Designing an antibody against the helix and loop of a DRBM domain

The surface this antibody covers runs along one face of a helix, through the loop that follows, and onto the start of a strand. It mixes hydrophobic side chains with histidines, glutamates and an arginine. The target is a DRBM (double-stranded RNA-binding) domain of bovine interferon-inducible double-stranded RNA-dependent protein kinase activator A, and the binder is an Fv, a pair of heavy and light variable domains.

Target sequence: NPIGSLQELAIHHGWRLPEYTLSQEGGPAHKREYTTICRLESFMETGKGASKKQAKRNAAEKFLAKFSN

Starting design: VH: QVQLQESGPGLVKPSQTLSLTCSFSGFSLTTIIYAVGWIRQPSGKGLEWLAYITSFDAKVYNPSLKSRLTISKDTSKNQVSLKITSVTAADTAVYFCARLTGRGFDYWGQGTLVTVSS VL: DIQMTQSTSSLSASVGDRVTITCRASQRIGEYLAWYQQKPGKAVKLLIYYGDDLQSGVPSRFSGSGSGTDYTLTISSLQQEDFATYFCQQMYDFPWTFGQGTKLEIK

Predicted starting complex, target first:
Amino acid sequence: NPIGSLQELAIHHGWRLPEYTLSQEGGPAHKREYTTICRLESFMETGKGASKKQAKRNAAEKFLAKFSN
Amino acid sequence: QVQLQESGPGLVKPSQTLSLTCSFSGFSLTTIIYAVGWIRQPSGKGLEWLAYITSFDAKVYNPSLKSRLTISKDTSKNQVSLKITSVTAADTAVYFCARLTGRGFDYWGQGTLVTVSS
Amino acid sequence: DIQMTQSTSSLSASVGDRVTITCRASQRIGEYLAWYQQKPGKAVKLLIYYGDDLQSGVPSRFSGSGSGTDYTLTISSLQQEDFATYFCQQMYDFPWTFGQGTKLEIK
Repeated sequence: NPIGSLQELAIHHGWRLPEYTLSQEGGPAHKREYTTICRLESFMETGKGASKKQAKRNAAEKFLAKFSN
Repeated sequence: QVQLQESGPGLVKPSQTLSLTCSFSGFSLTTIIYAVGWIRQPSGKGLEWLAYITSFDAKVYNPSLKSRLTISKDTSKNQVSLKITSVTAADTAVYFCARLTGRGFDYWGQGTLVTVSS
Repeated sequence: DIQMTQSTSSLSASVGDRVTITCRASQRIGEYLAWYQQKPGKAVKLLIYYGDDLQSGVPSRFSGSGSGTDYTLTISSLQQEDFATYFCQQMYDFPWTFGQGTKLEIK
């Protein structure tokens, strides 16, 4: 659960919790694509998915990868 | 099973320092996803968040009280402490400690009453 | 500071009723809202986190909803053990703040 893991990371550092903003949606009806921006402190990442929830999850996962090692 | 228990002095005189200890079991602050926080409830009023401390010793305080608060931990004893300096009658409350995760305060102690009186 | 307002301080209902408790934030809080149950003599219990996620071990009759500034806690079929005081809390910005509470009394 990358959304939950990112919230735990924010708590761990004493930060405000991540903000998610839908930045783009489009594509043909059978192939909709959503883009979500995840902002945490001065950092941000984007994620894309076939649903708003999946785009949010993908943004969080990409964000977490920045902090591995 | 996760448990937290507060201990405190019961009665504190104005201008003194209030010292509280949270003793917990069923989890440890060696686990990075856990933190411990303090919340108080004055009689007839709502809950007021005070502070939390993380496994990496990050400390976050309610800004309105920051100058009077000190939070600390002893990881080996599974304890977190809170000190409040220069107390007044406004600091009379039930004080709770609680485990904090990304979900919020998921386990709470039963609270300890502290009265500030002459 | 973000104010959390629970417009109803006390609510009476009967076992089996559907009960809704509301909470309004003074600004948008990004669904970073938790609901807690407080009973005399018992530890406070987390019910709902992230606005609508049910905490493990909490009966499914409890649910949360809302977005932006307006949030609700619903008990779909009130049970004897549900009389308590219910608080909302925002975790969006510091200081974290709670609503003043809604006391649910059983008729």

Every structure and outcome described here is computed rather than measured. Antibody residues carry the prefix H: for heavy or L: for light, and residues without a prefix belong to the target. Numbering is sequential along each chain and follows no antibody scheme. Each variant is made from the best design so far, initially the starting design, and is compared with it.

The first mutation, L:Met91→Asp, changes a CDR-L3 residue that rests against the target's Leu17. Predicted affinity falls sharply, and the antibody can no longer be placed reliably on the target. A likely cause is the cost of putting a charged carboxylate beside a leucine, which offers nothing to replace the water it loses.

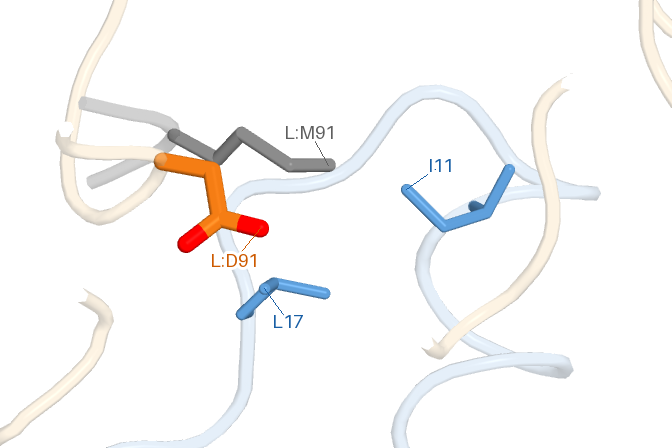
L:Met91→Asp with Ile11 and Leu17, showing the old side chain in gray, the new one in orange and target residues in blue. Each close-up shows one of several predicted models, with close polar atoms joined by dashes; the text goes by what most predictions agree on, which may be fewer bonds.

In CDR-H2, H:Thr54→Leu replaces a small polar residue that touches His12 on the target helix. This variant ranks far lower and has no dependable bound arrangement. Leucine is larger and lacks a hydroxyl, so either crowding or the loss of polarity could be responsible.

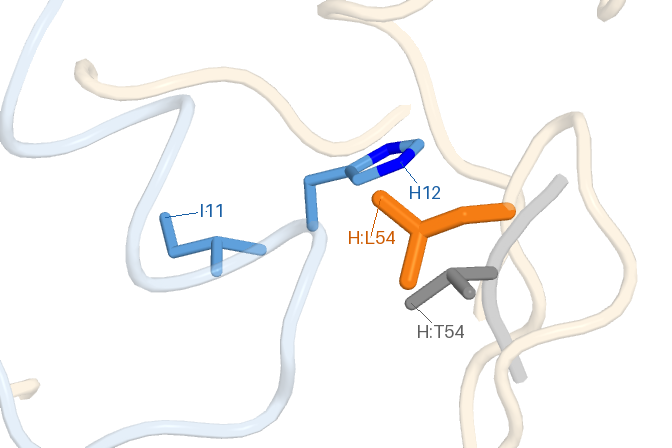
H:Thr54→Leu beside the target's Ile11 and His12.

H:Tyr52→Ile alters a residue in the same loop that only grazes Ile11, Gly14 and Trp15. The result is a much poorer predicted binder whose position on the target is uncertain. Such light contacts hardly explain so large a loss, though the ring may fill space or support nearby loops in a way isoleucine cannot.

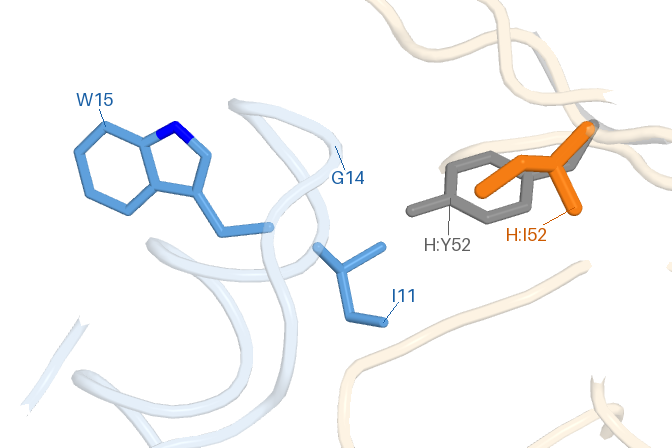
H:Tyr52→Ile, laid onto the earlier design's pose, with Ile11, Gly14 and Trp15.

H:Thr54→Tyr returns to the threonine against His12, this time with an aromatic side chain that keeps a hydroxyl. It underperforms badly in silico, leaving no trustworthy contacts to inspect. Both replacements are bulkier than threonine, which suggests there is little spare room here.

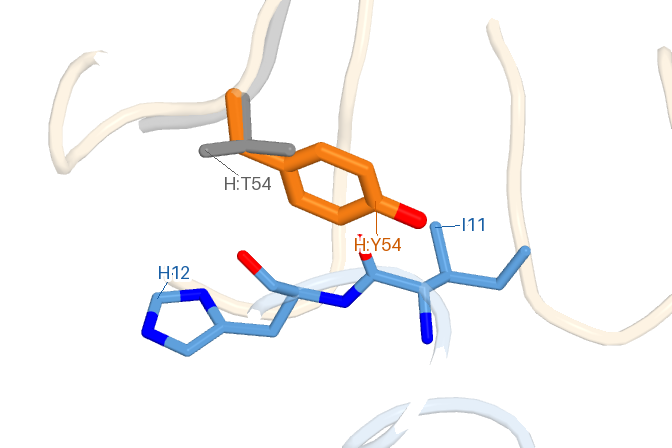
H:Thr54→Tyr, superimposed on the earlier design's pose, with Ile11 and His12.

L:Phe94→Glu puts an acid in CDR-L3 where a ring lies against Trp15 and Arg16 of the target loop. The modelled interface deteriorates severely, and no clear binding mode remains. Glutamate could in principle pair with arginine, but a charge may be poorly tolerated in this spot beside the tryptophan.

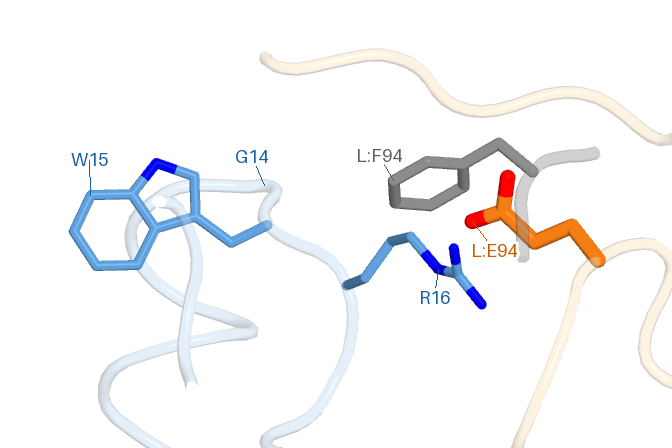
L:Phe94→Glu near the target's Gly14, Trp15 and Arg16.

L:Tyr32→Leu changes a CDR-L1 residue that contacts Gln7, Leu17 and Pro18 and hydrogen bonds to the Pro18 backbone. Predicted affinity drops steeply, with no convincing placement of the antibody. Leucine cannot make that hydrogen bond, and it probably spans the gap between helix and loop less well than a flat ring.

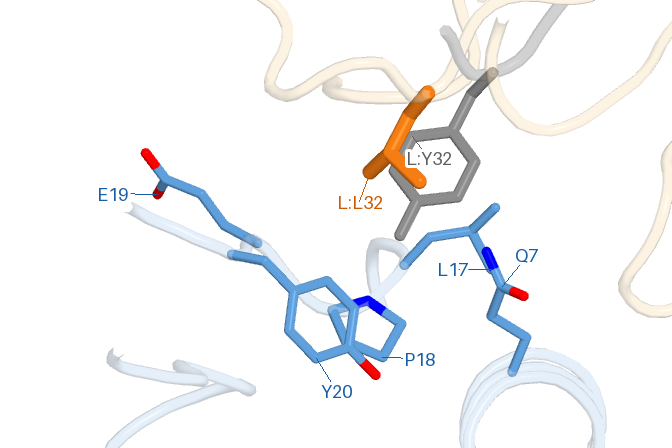
L:Tyr32→Leu with Gln7, Leu17, Pro18, Glu19 and Tyr20.

With L:Phe94→Leu, the ring against Trp15 and Arg16 gives way to a smaller hydrophobic side chain. The variant ranks far below the starting design, and its bound structure is unreliable. Hydrophobicity alone seems insufficient here, at least with the rest of the interface as it stands.

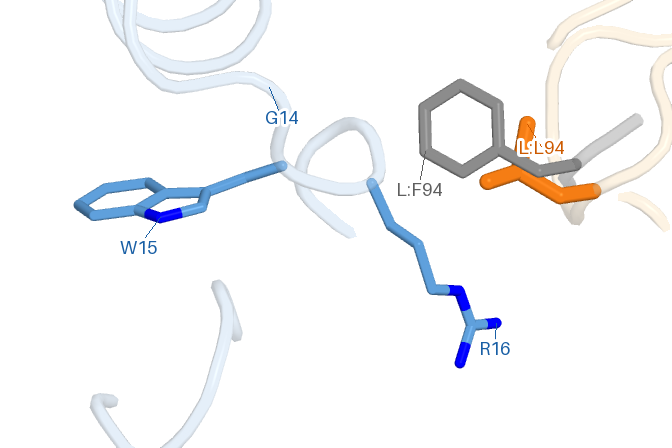
L:Phe94→Leu alongside Gly14, Trp15 and Arg16.

Next door, L:Asp93→Gln removes the charge from a residue that leans on Arg16 and forms a salt bridge with it. Predicted affinity is essentially unchanged, and the starting design stays in place. Glutamine makes only glancing contact with the arginine, so the salt bridge appears to add little, perhaps because water competes for both charges.

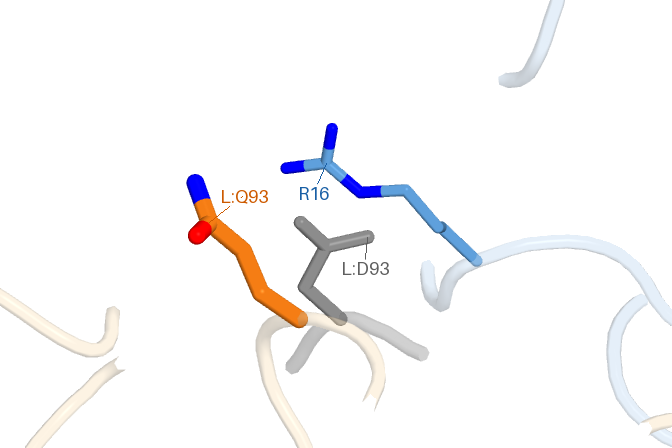
L:Asp93→Gln and the target's Arg16.

H:Ile33→Lys introduces a positive charge in CDR-H1, where isoleucine sits against Glu8 of the helix. This variant outperforms the starting design in silico and becomes the best design so far. The lysine only brushes Glu8, with no salt bridge, while H:Tyr52 gains a hydrogen bond to the Ile11 backbone. The benefit may come from a friendlier charge near the glutamate, a small shift in how the antibody sits, or both.

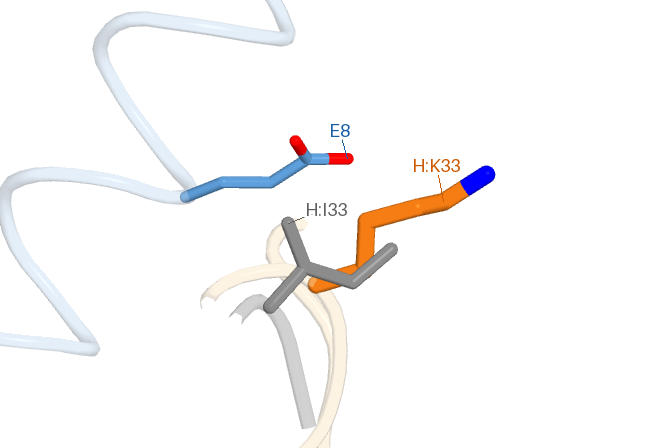
H:Ile33→Lys next to the target's Glu8.

On that background, H:Phe56→Ile trims a CDR-H2 side chain that contacts His12. Predicted affinity rises, and the mutation is carried forward with H:Lys33. Isoleucine still touches His12, and H:Ala58 now reaches His13. The smaller side chain plausibly lets this loop settle closer to the end of the helix.

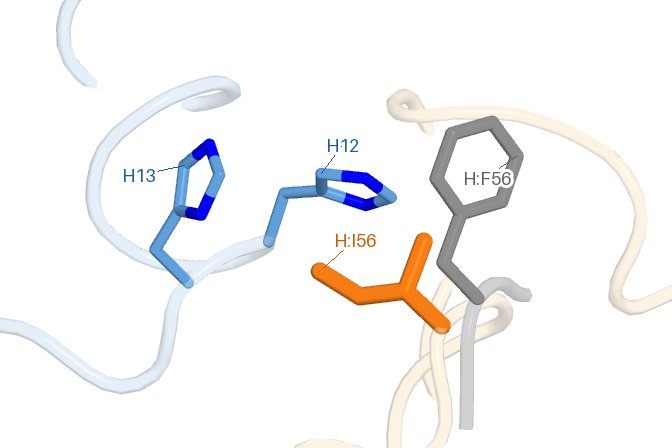
H:Phe56→Ile with the target's His12 and His13.

H:Tyr52→Val replaces the tyrosine that now both presses on Ile11 and hydrogen bonds to its backbone. It ranks far lower than the best design so far. Valine keeps no consistent contact with the target. Together with the isoleucine result, this suggests that short branched side chains lack the reach, and perhaps the hydroxyl, that the position needs.

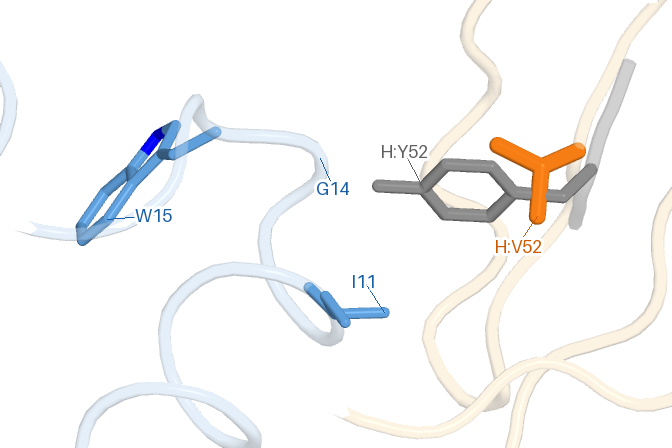
H:Tyr52→Val near Ile11, Gly14 and Trp15.

In CDR-H3, H:Gly102→Tyr adds a large side chain to a residue whose backbone hydrogen bonds to Gln7. The modelled interface improves, and this mutation joins the other two in the best design so far. In place of the backbone bond, tyrosine lies across Gly4, Gln7 and Glu8. Because Gly4 has no side chain, it probably leaves a shallow space on the helix that a ring can cover.

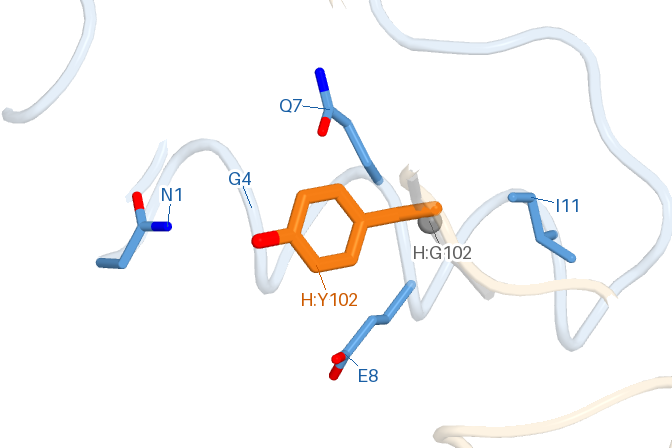
H:Gly102→Tyr with Asn1, Gly4, Gln7, Glu8 and Ile11.

L:Phe94→Ile revisits the ring on Trp15 and Arg16, now in the design with three heavy-chain mutations. The ranking holds about level, and phenylalanine is retained. Isoleucine has no lasting target contact, and a hydrogen bond from L:Tyr50 to Lys56 disappears. These contacts do not explain why it is tolerated when leucine costs so much. The improved heavy chain may compensate, but the side chain and the background both differ between those variants.

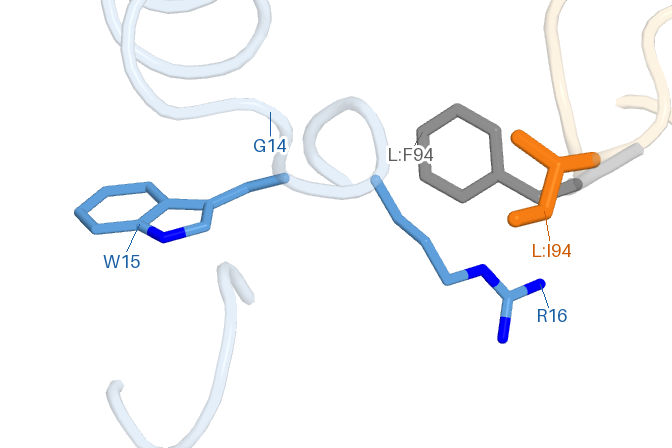
L:Phe94→Ile beside Gly14, Trp15 and Arg16.

L:Tyr32→Trp enlarges the ring that touches Gln7, Leu17 and Pro18 and bonds to the Pro18 backbone. This is a poorer predicted binder, so it is set aside. Tryptophan keeps all those interactions, and L:Phe94 even adds contact with Gly14, leaving the loss without an obvious cause. With leucine also disfavored, the site may be closely matched to tyrosine's size and hydrogen-bond geometry.

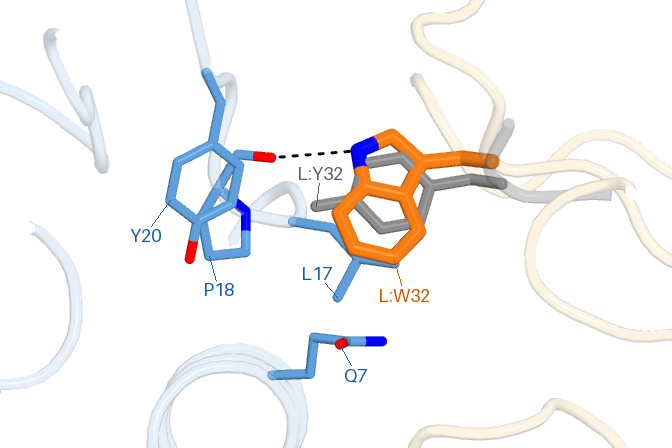
L:Tyr32→Trp with Gln7, Leu17, Pro18 and Tyr20.

L:Met91→Leu offers Leu17 a branched hydrophobic neighbor in place of the flexible methionine. Predicted affinity stays about the same, and methionine remains. The new leucine scarcely reaches Leu17. Given the aspartate result, keeping this position nonpolar seems to matter more than packing it tightly.

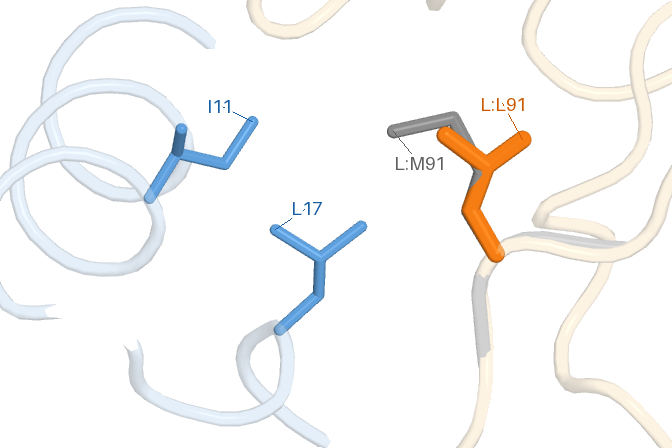
L:Met91→Leu near the target's Ile11 and Leu17.

L:Asp93→Tyr exchanges the salt-bridge partner of Arg16 for an aromatic residue. The variant ranks alongside the best design so far and is not adopted. Tyrosine lies against Arg16, while L:Tyr92 gains contact with Arg16 and Leu17 but loses its hydrogen bond to Glu19, and L:Phe94 loses touch with Arg16. These changes may roughly cancel, and once again the salt bridge looks dispensable.

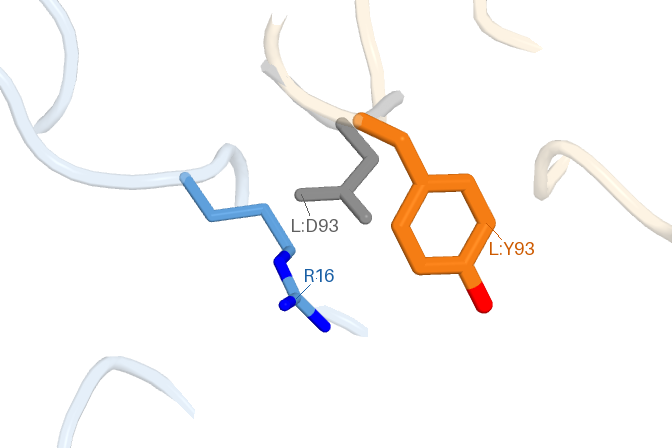
L:Asp93→Tyr and the target's Arg16.

H:Tyr102→His puts a smaller, more polar ring where tyrosine covers Gly4, Gln7 and Glu8. The two perform similarly in silico, so tyrosine stays. Histidine touches Gln7 and Glu8 and hydrogen bonds to the latter, but it misses Gly4, and L:Tyr32 loses contact with Gln7. The new bond may make up for the reduced packing.

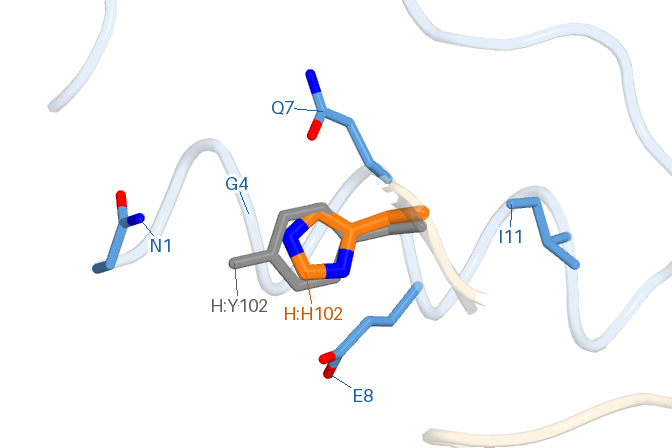
H:Tyr102→His with Asn1, Gly4, Gln7, Glu8 and Ile11.

H:Ile32→Ser shrinks a CDR-H1 residue that sits against Glu8, Leu9 and His12. Predicted affinity shows no clear change, and isoleucine is kept. Serine still touches His12 and forms a hydrogen bond to Glu8, while the Leu9 contact is lost. Here too, a polar interaction with the glutamate appears able to stand in for some packing.

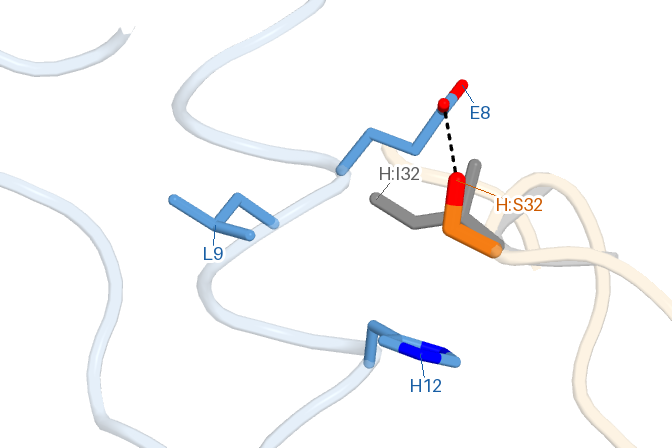
H:Ile32→Ser beside Glu8, Leu9 and His12.

The best design overall is H:Ile33→Lys/H:Phe56→Ile/H:Gly102→Tyr, with the light chain unchanged. It ranks far higher than the starting design, and its interface is predicted with confidence.

Final design: VH: QVQLQESGPGLVKPSQTLSLTCSFSGFSLTTIKYAVGWIRQPSGKGLEWLAYITSIDAKVYNPSLKSRLTISKDTSKNQVSLKITSVTAADTAVYFCARLTYRGFDYWGQGTLVTVSS VL: DIQMTQSTSSLSASVGDRVTITCRASQRIGEYLAWYQQKPGKAVKLLIYYGDDLQSGVPSRFSGSGSGTDYTLTISSLQQEDFATYFCQQMYDFPWTFGQGTKLEIK

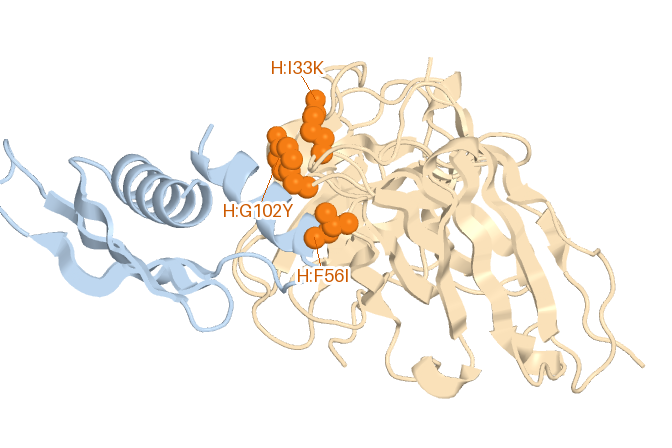
The whole final complex, with the target in pale blue, the binder in pale orange and side chains that differ from the start as orange spheres.

The predictions favor a binder that holds the target's helix and loop with two tyrosines, H:Tyr52 at Ile11 and L:Tyr32 at Pro18, each combining packing with a hydrogen bond to the target backbone. Around His12 they favor modest size: threonine at H:54, which bonds to the His12 backbone in the final model, and isoleucine over phenylalanine at H:56. Earlier along the helix, they prefer a tyrosine or histidine ring at H:102 over Gln7 and Glu8, and lysine over isoleucine at H:33.

Along the target loop, the models favor a nonpolar residue at L:91 near Leu17, and phenylalanine is the safest choice at L:94, although isoleucine is tolerated in the improved design. There is more freedom at L:93 and H:32, where quite different side chains rank alike. The changes to avoid are acids at L:91 or L:94, extra bulk at H:54, aliphatic replacements for either of the two key tyrosines, and tryptophan at L:32, which lowers predicted affinity even while preserving the contacts.